The target is an SRPBCC family protein from Alphaproteobacteria. Its site is a largely hydrophobic cleft lined by helices, strands and loops, one of them rich in methionine. The starting design is a 72-residue minibinder with two helices. All structures and binding effects described here come from structure prediction, not from experiment.

Target sequence: MTYAHTAQAIADVATSADVLFDYLDDQASLGSHMQKPSMMMLGGRMSYEFDEARGRTVGSVIRMRGNILGLVLSVEEVITERQPPRRKVWETRGRSNLLAIGAYRMGFEIIALGRAASRLRVFIDYDYPAAIAAKFLGPMFGPIYARWCVNRMANDATNAFEGSARS

Starting binder: NHLPAGLKVYPSPQQIIFVADAAIITYLLRKAESGDGEVDEEEFEDVMDELMDMLIDEMQEEAEEAMAEAAQ

The predicted pose of the binder on its target:
Amino acid sequence: MTYAHTAQAIADVATSADVLFDYLDDQASLGSHMQKPSMMMLGGRMSYEFDEARGRTVGSVIRMRGNILGLVLSVEEVITERQPPRRKVWETRGRSNLLAIGAYRMGFEIIALGRAASRLRVFIDYDYPAAIAAKFLGPMFGPIYARWCVNRMANDATNAFEGSARS
Amino acid sequence: NHLPAGLKVYPSPQQIIFVADAAIITYLLRKAESGDGEVDEEEFEDVMDELMDMLIDEMQEEAEEAMAEAAQ
Repeated sequence: MTYAHTAQAIADVATSADVLFDYLDDQASLGSHMQKPSMMMLGGRMSYEFDEARGRTVGSVIRMRGNILGLVLSVEEVITERQPPRRKVWETRGRSNLLAIGAYRMGFEIIALGRAASRLRVFIDYDYPAAIAAKFLGPMFGPIYARWCVNRMANDATNAFEGSARS
Repeated sequence: NHLPAGLKVYPSPQQIIFVADAAIITYLLRKAESGDGEVDEEEFEDVMDELMDMLIDEMQEEAEEAMAEAAQ
């Protein structure tokens, strides 16, 4: 419900609010691929599970698992708000096992600036992990991590529409 | 059905979170070998960007394989 920490990123994106929402709303398109061992995971694997709604309705569930050097990372999220083309929010549910972030609420808001321009706000409200073994990792890494995540999401959206136009 | 001309792939928010988490392990392993115990914010951000690039490359390869298969 209430989170102790927050981060956000704001960027202007060269597309309409409807197109931008469709881009950001598609959380399942390539995310369900099962991979051979990945160098990013130091030889570990990563998997997704989506329900039938595939993240496109309130109440839709997204589960992600991975392993890195024998450590199991896992998170379960539920879509809690979805108001096209303006807003979408999802929250962790139940047990999660992440190193530097515990429970979180993440999402985006879009304001139309014109027919071909939008302002995007990506946010994450979060707590540090409750586990004693992870109590140092949250304060050490959590704020940097959270800022990077929202910035990356916002920048990817900007690049998806400006990068294509720039060649 | 979301692979436009140019074959651009973008990570899901859940993938972004997992990359950031995996980067902690990679960062700590590199710092342990270098012997410095302090977190360097710029260095950690570079690790996260590097791992994201690896993930995107893997996703791009999958997308290209899927398009080649669909063209059969």

The first mutant is Leu3→Tyr/Pro13→Met/Gln15→Phe. Leu3 has no stable partner, while in the first helix Pro13 lies against target Gln27, Trp90, Met106 and Met153, and Gln15 hydrogen-bonds to target Tyr48. Introducing these mutations sharply lowers predicted affinity. Met13 loses target Gln27, and Phe15 touches target Tyr48 without the hydrogen bond. Either loss could contribute, and the starting design remains the running best.

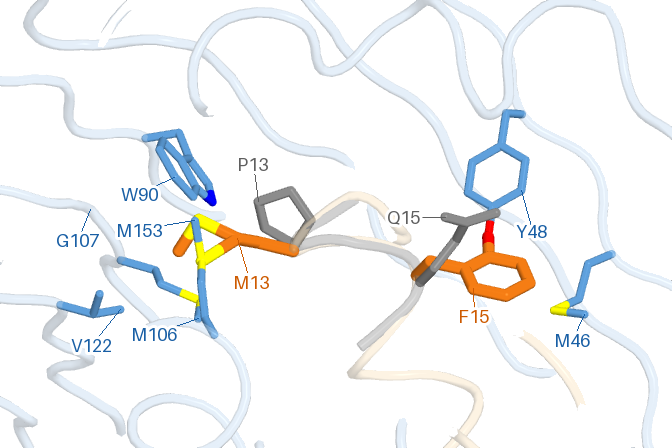
Pro13→Met and Gln15→Phe near target Tyr48, Trp90 and Met153, with old side chains gray, new ones orange and target residues blue. Only one of the repeated predictions is pictured each time, with dashes for its possible hydrogen bonds; only those that persist from model to model count as bonds in the text.

Phe18→Met replaces a first-helix ring that touches target Met46, Met64, Arg65, Leu73, Ser74 and Leu98. This mutant is predicted to bind more tightly and becomes the running best. Met18 gives up target Ser74 and Leu98 and adds Gly66. A flexible side chain may settle more easily against these strands, at least in this version of the binder.

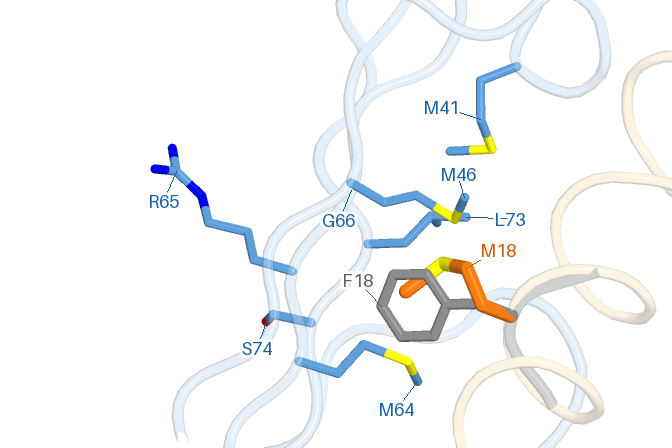
Phe18→Met beside target Met46, Met64 and Leu73.

In Ile16→Asp/Ile25→Met/Glu45→Tyr, Ile16 starts among target Trp148, Cys149, Arg152 and Met153, Ile25 meets target Ile68, Leu71 and Leu99, and Glu45 grazes the target from the second helix. The combination is predicted to be detrimental to binding. Asp16 forms a salt bridge with target Arg152 but loses Met153, Met25 trades target Leu71 for Leu69, and Tyr45 rests on target Trp148. The bridge may not repay the cost of putting a charge in hydrophobic surroundings.

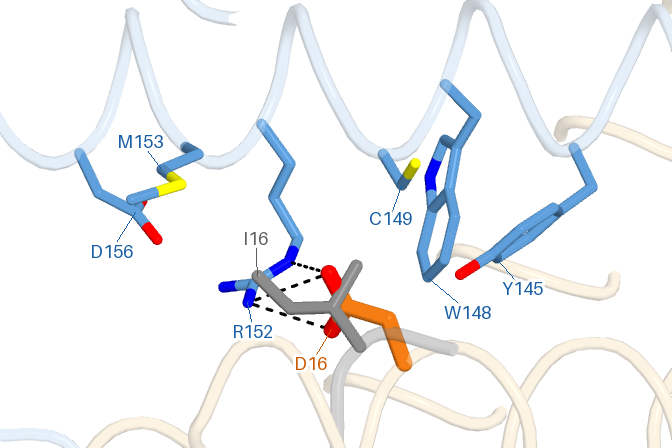
Ile16→Asp beside target Trp148, Cys149 and Arg152.

His2→Val alters an N-terminal residue that only brushes target Phe161. Think of it as neutral for predicted binding. Val2 finds no lasting partner, suggesting that this position contributes little, and His2 stays.

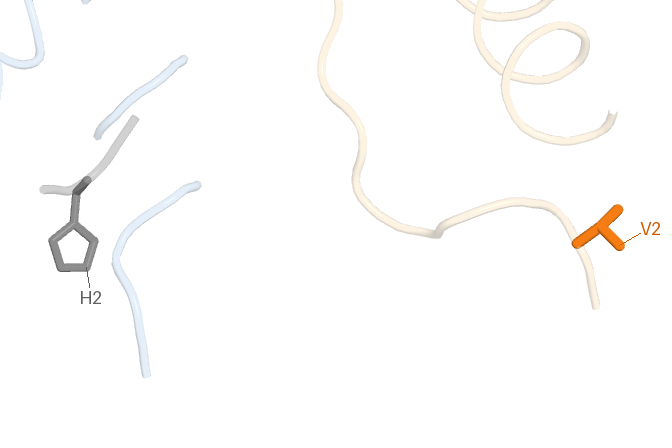
His2→Val, with the old binder overlaid on the new pose and no target residue close enough to draw.

Leu55→Phe enlarges a second-helix residue lying on target Met34 and Met40. Versus the running best, the mutant is predicted to be an equally good binder. The ring keeps both partners and adds target Met46, so this patch seems to accept extra bulk without rewarding it. Leu55 stays.

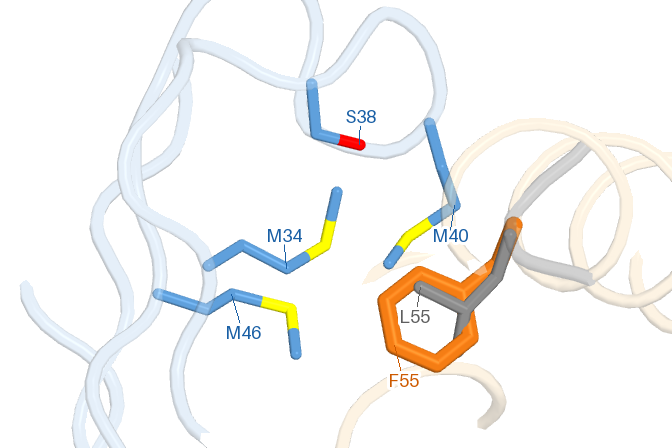
Leu55→Phe among target Met34, Met40 and Met46.

Next comes Val9→Ile/Ile17→Trp/Asp21→Glu/Glu62→Asp. Val9 skims target Leu30, Ile17 touches target Met106 and Cys149, and Glu62 meets target His33 and Met34. Asp21 hydrogen-bonds to target Tyr145 and the backbone of Leu99 and Ala100. When these mutations are modelled, the complex is destabilized. Trp17 reaches additional residues, including target Tyr104 and Ile124, Glu21 loses the bond to target Ala100, and Asp62 pairs with target Lys36. The bulky indole may crowd the cleft, though its effect is not isolated.

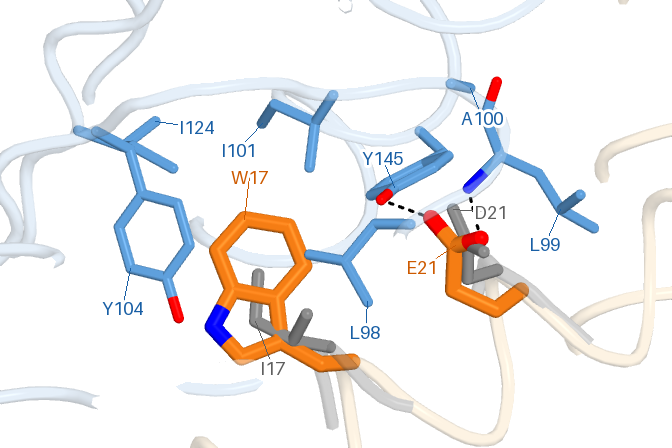
Asp21→Glu and Ile17→Trp near target Leu99, Ala100, Tyr104 and Tyr145.

Gly6→Asn/Leu7→Ile/Met18→Phe/Leu55→Phe changes two unengaged loop residues, along with Met18 on the target's strands and Leu55 on its methionine-rich loop. Introducing the set leaves predicted affinity about level, and it is not kept. Phe18 spreads onto target Ser74, Val75 and Leu98, and Phe55 again reaches target Met46. Since the ring returns at 18 without a net penalty, methionine's advantage may depend on the rest of the binder.

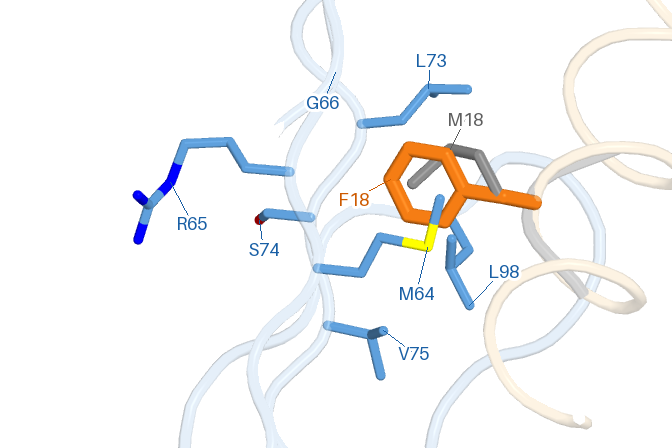
Met18→Phe beside target Met64, Leu73, Val75 and Leu98.

In Tyr10→Arg/Leu29→Phe/Glu45→Gln, the loop residue Tyr10 leans on target Tyr23, while the other two make only glancing contact. The mutant is expected to bind about as tightly as the running best, which stands. Arg10 stays against target Tyr23 and hydrogen-bonds to its backbone and that of Asp26, while Phe29 and Gln45 remain peripheral. Competition from water may limit what the new bonds are worth.

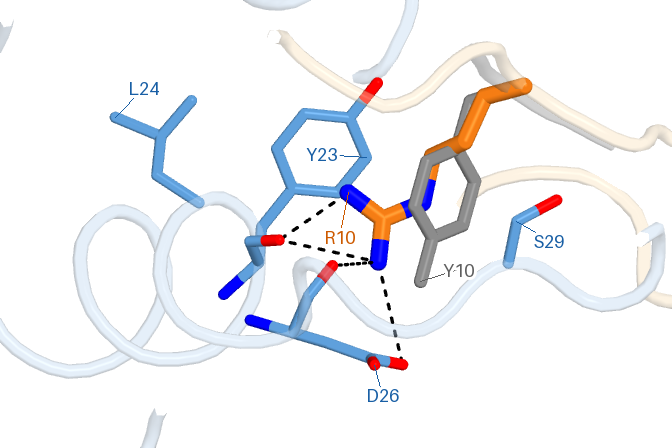
Tyr10→Arg near target Tyr23 and Asp26.

Ala22→Leu/Tyr27→Arg/Ile56→Met alters two residues on the fringe of the interface, plus Tyr27, which lies against target Phe141 from the first helix. Applied to this binder, the set is predicted to be highly detrimental. Leu22 reaches target Ile68 and Met56 stays marginal, but Arg27 has no stable partner. Loss of the aromatic pairing is a plausible cause, as is crowding by the larger residue at 22.

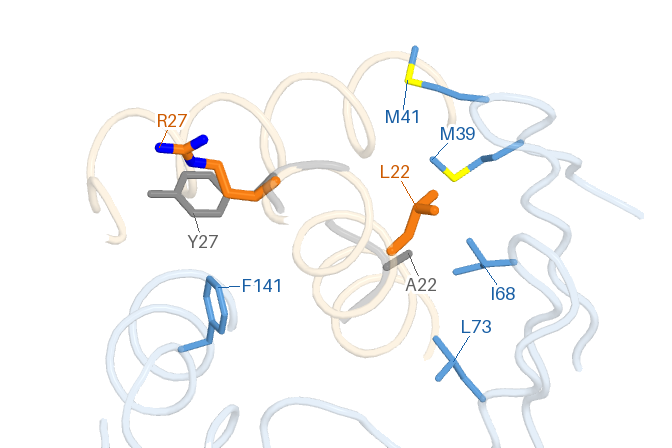
Ala22→Leu and Tyr27→Arg with target Ile68, Leu73 and Phe141.

In Pro4→Tyr/Pro11→Arg/Phe44→Asp, the two loop prolines have little or no contact, while Phe44 in the second helix nestles among target Phe141, Ile144 and Tyr145. This is a major downgrade to predicted binding. The binder can no longer be placed reliably, so its new contacts are unknown. A carboxylate probably suits that hydrophobic patch poorly, and removing the prolines may also loosen the loop.

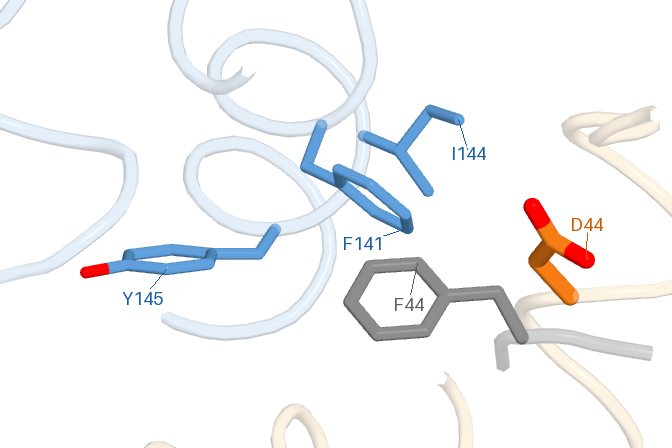
Phe44→Asp, overlaid on the earlier design's pose, beside target Phe141, Ile144 and Tyr145.

Leu7→Ile/Ile25→Val/Leu51→His involves the unengaged Leu7, Ile25 against target Ile68, Leu71 and Leu99, and the second-helix Leu51 on target Met40. The mutant is predicted to be the stronger binder and becomes the running best. Ile7 remains free, Val25 touches target Ile68 and Leu69, and His51 lies on target Met40 and Leu42 while hydrogen-bonding to the Met40 backbone. Adding a polar anchor without sacrificing packing could explain the gain, but the smaller residue at 25 may share the credit.

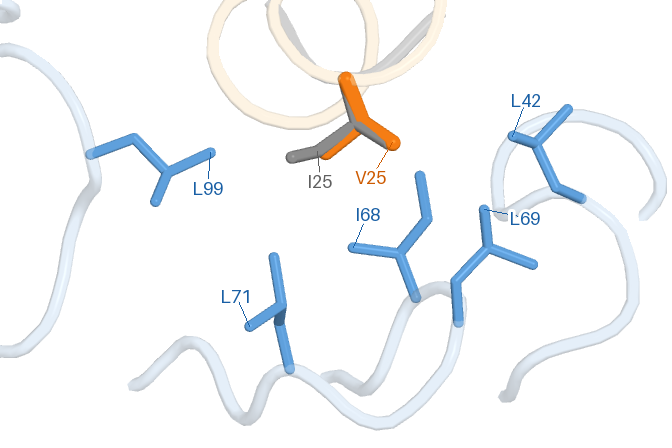
Ile25→Val near target Ile68, Leu69, Leu71 and Leu99.

Met54→Ile changes a second-helix residue resting on target Met39 and Met40. When it is modelled, the complex is essentially unaffected. Ile54 keeps both partners, so either hydrophobic side chain seems to serve, and Met54 is retained.

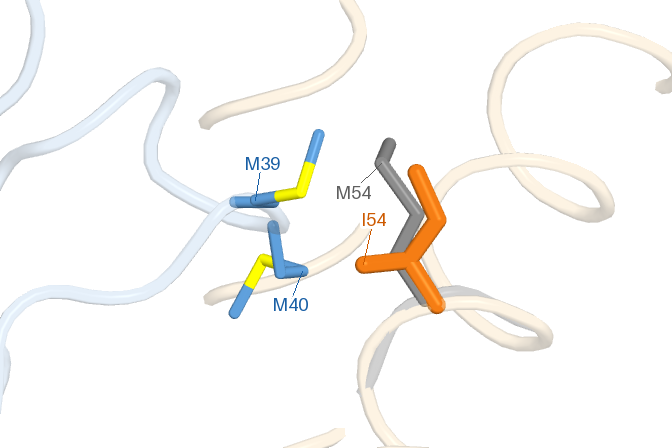
Met54→Ile against target Met39 and Met40.

In Ile24→Val/Val39→Phe/Asp40→Ser/Met67→Leu, Ile24 touches target Leu99, Ala100, Phe141 and Tyr145, and Val39, in the loop between the helices, touches target Met140 and Phe141. The other two have no regular partners. Introducing all four raises predicted affinity, and they are carried forward. Val24 lets go of target Ala100, whose backbone now bonds to binder Asp21, and Phe39 extends to target Ile144. Trimming one side chain and enlarging another may improve the fit, though no mutation is tested alone.

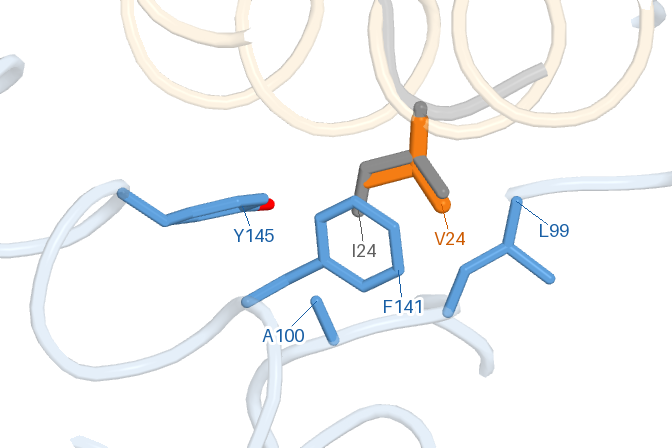
Ile24→Val among target Leu99, Ala100, Phe141 and Tyr145.

Asp21→Asn removes the charge from the first-helix residue bonded to target Tyr145 and the backbone of Leu99 and Ala100. The mutant is predicted to bind about as tightly as the running best. Asn21 keeps the bonds to target Leu99 and Tyr145, suggesting that hydrogen bonding matters more here than charge. Asp21 stays.

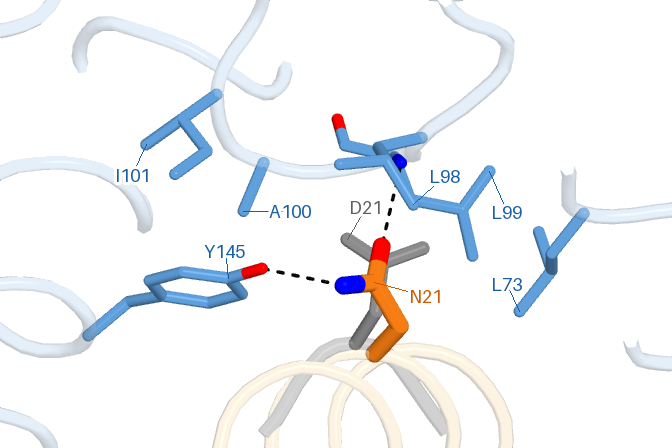
Asp21→Asn beside target Leu99, Ala100 and Tyr145.

Asp21→Glu/Leu55→Val/Glu58→Met changes the same aspartate, Leu55 on target Met34 and Met40, and Glu58, which hydrogen-bonds to target Ser38 and the Met39 backbone. The set is predicted to be neutral for binding and is not adopted. Glu21 preserves the aspartate's hydrogen bonds, while Val55 and Met58 both settle on target Met39. New hydrophobic contact may offset the polar bonds lost at 58.

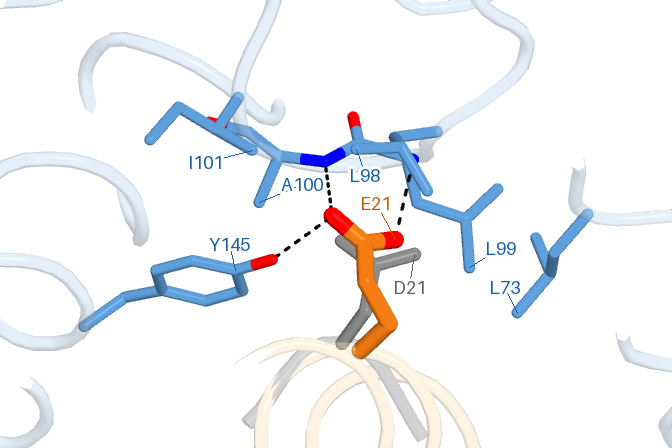
Asp21→Glu beside target Leu98, Leu99, Ala100 and Tyr145.

Gln15→Arg replaces a first-helix residue lying against target Tyr48. Think of it as a downgrade to predicted binding. Arg15 keeps that contact and bonds to the backbone of target Leu30, but neighbouring binder Ile16 loses target Cys149, Arg152 and Met153. Accommodating the long, charged side chain probably shifts the helix away from those residues.

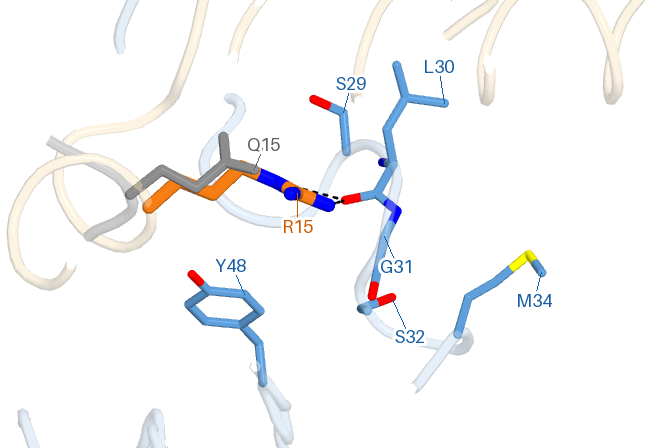
Gln15→Arg near target Leu30 and Tyr48.

Tyr27→Leu puts an aliphatic side chain in place of the ring on target Phe141. Versus the running best, this is predicted to be the weaker binder. Leu27 still touches target Phe141, but further along the helix binder Ile17 loses its backbone bond to target Tyr145, and binder Ala20 loses target Trp148. The ring may help seat the helix in a way that hydrophobicity alone does not.

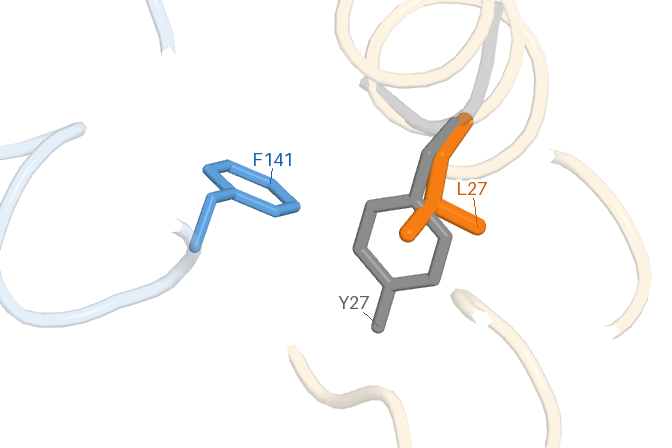
Tyr27→Leu against target Phe141.

In Gln14→Thr/Val25→Asp/Phe44→Ser/Glu62→Leu, Gln14 bonds to target Glu77 and touches Tyr48, Ile62 and Met64. Val25 meets target Ile68, Phe44 covers target Phe141, Ile144 and Tyr145, and Glu62 bonds to target His33. When the set is modelled, the complex is destabilized. Thr14 keeps its hydrogen bond, Asp25 sits against target Ile68 and Leu69, and Leu62 moves to target Leu30. Ser44 bonds to target Tyr145, which loses its bonds to binder Ile17 and Asp21. Polar side chains on hydrophobic surfaces at 25 and 44 are the likeliest cause.

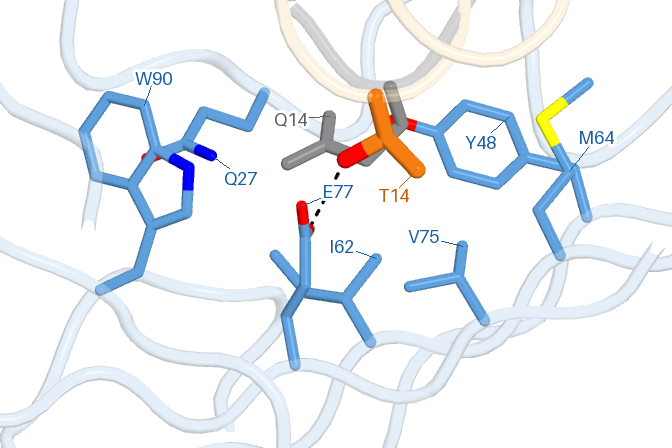
Gln14→Thr near target Tyr48, Ile62, Met64 and Glu77.

The overall best design carries Leu7→Ile/Phe18→Met/Ile24→Val/Ile25→Val/Val39→Phe/Asp40→Ser/Leu51→His/Met67→Leu. It is predicted to bind far better than the start, with a confidently modelled interface.

Final binder: NHLPAGIKVYPSPQQIIMVADAAVVTYLLRKAESGDGEFSEEEFEDVMDEHMDMLIDEMQEEAEEALAEAAQ

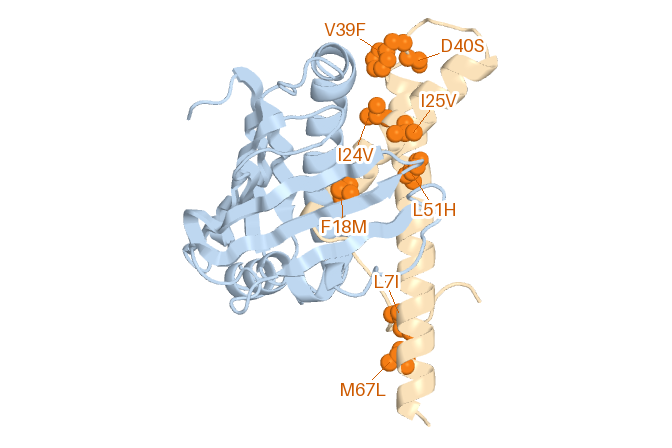
The final complex, with the target pale blue, the binder pale orange and side chains that differ from the start as orange spheres.

The predictions favor a first helix that fills the cleft with modestly sized hydrophobic side chains: Pro13, Ile16, Ile17, Met18, Val24 and Val25, although phenylalanine at 18 is tolerated in one combination. Among them, binder Gln14 bonds to target Glu77, and position 21 offers a hydrogen-bond acceptor to target Tyr145 and the Leu99 backbone, a role that aspartate, asparagine or glutamate can fill. Around target Phe141 and Ile144, the favored design has aromatic rings at binder positions 27, 39 and 44, with the most direct evidence for Tyr27. Along the target's methionine-rich loop, it combines packing and a backbone hydrogen bond at binder His51 with hydrophobic residues of varied shape at 54 and 55.

The predictions argue against arginine at binder position 15 and leucine at 27. Less certainly, because these come in combinations, they also disfavor charge at 16, 25 or 27, polar residues at 44, and added bulk at 13, 15, 17 or 22. A new salt bridge or hydrogen bond is not expected to help when it costs hydrophobic packing in the cleft.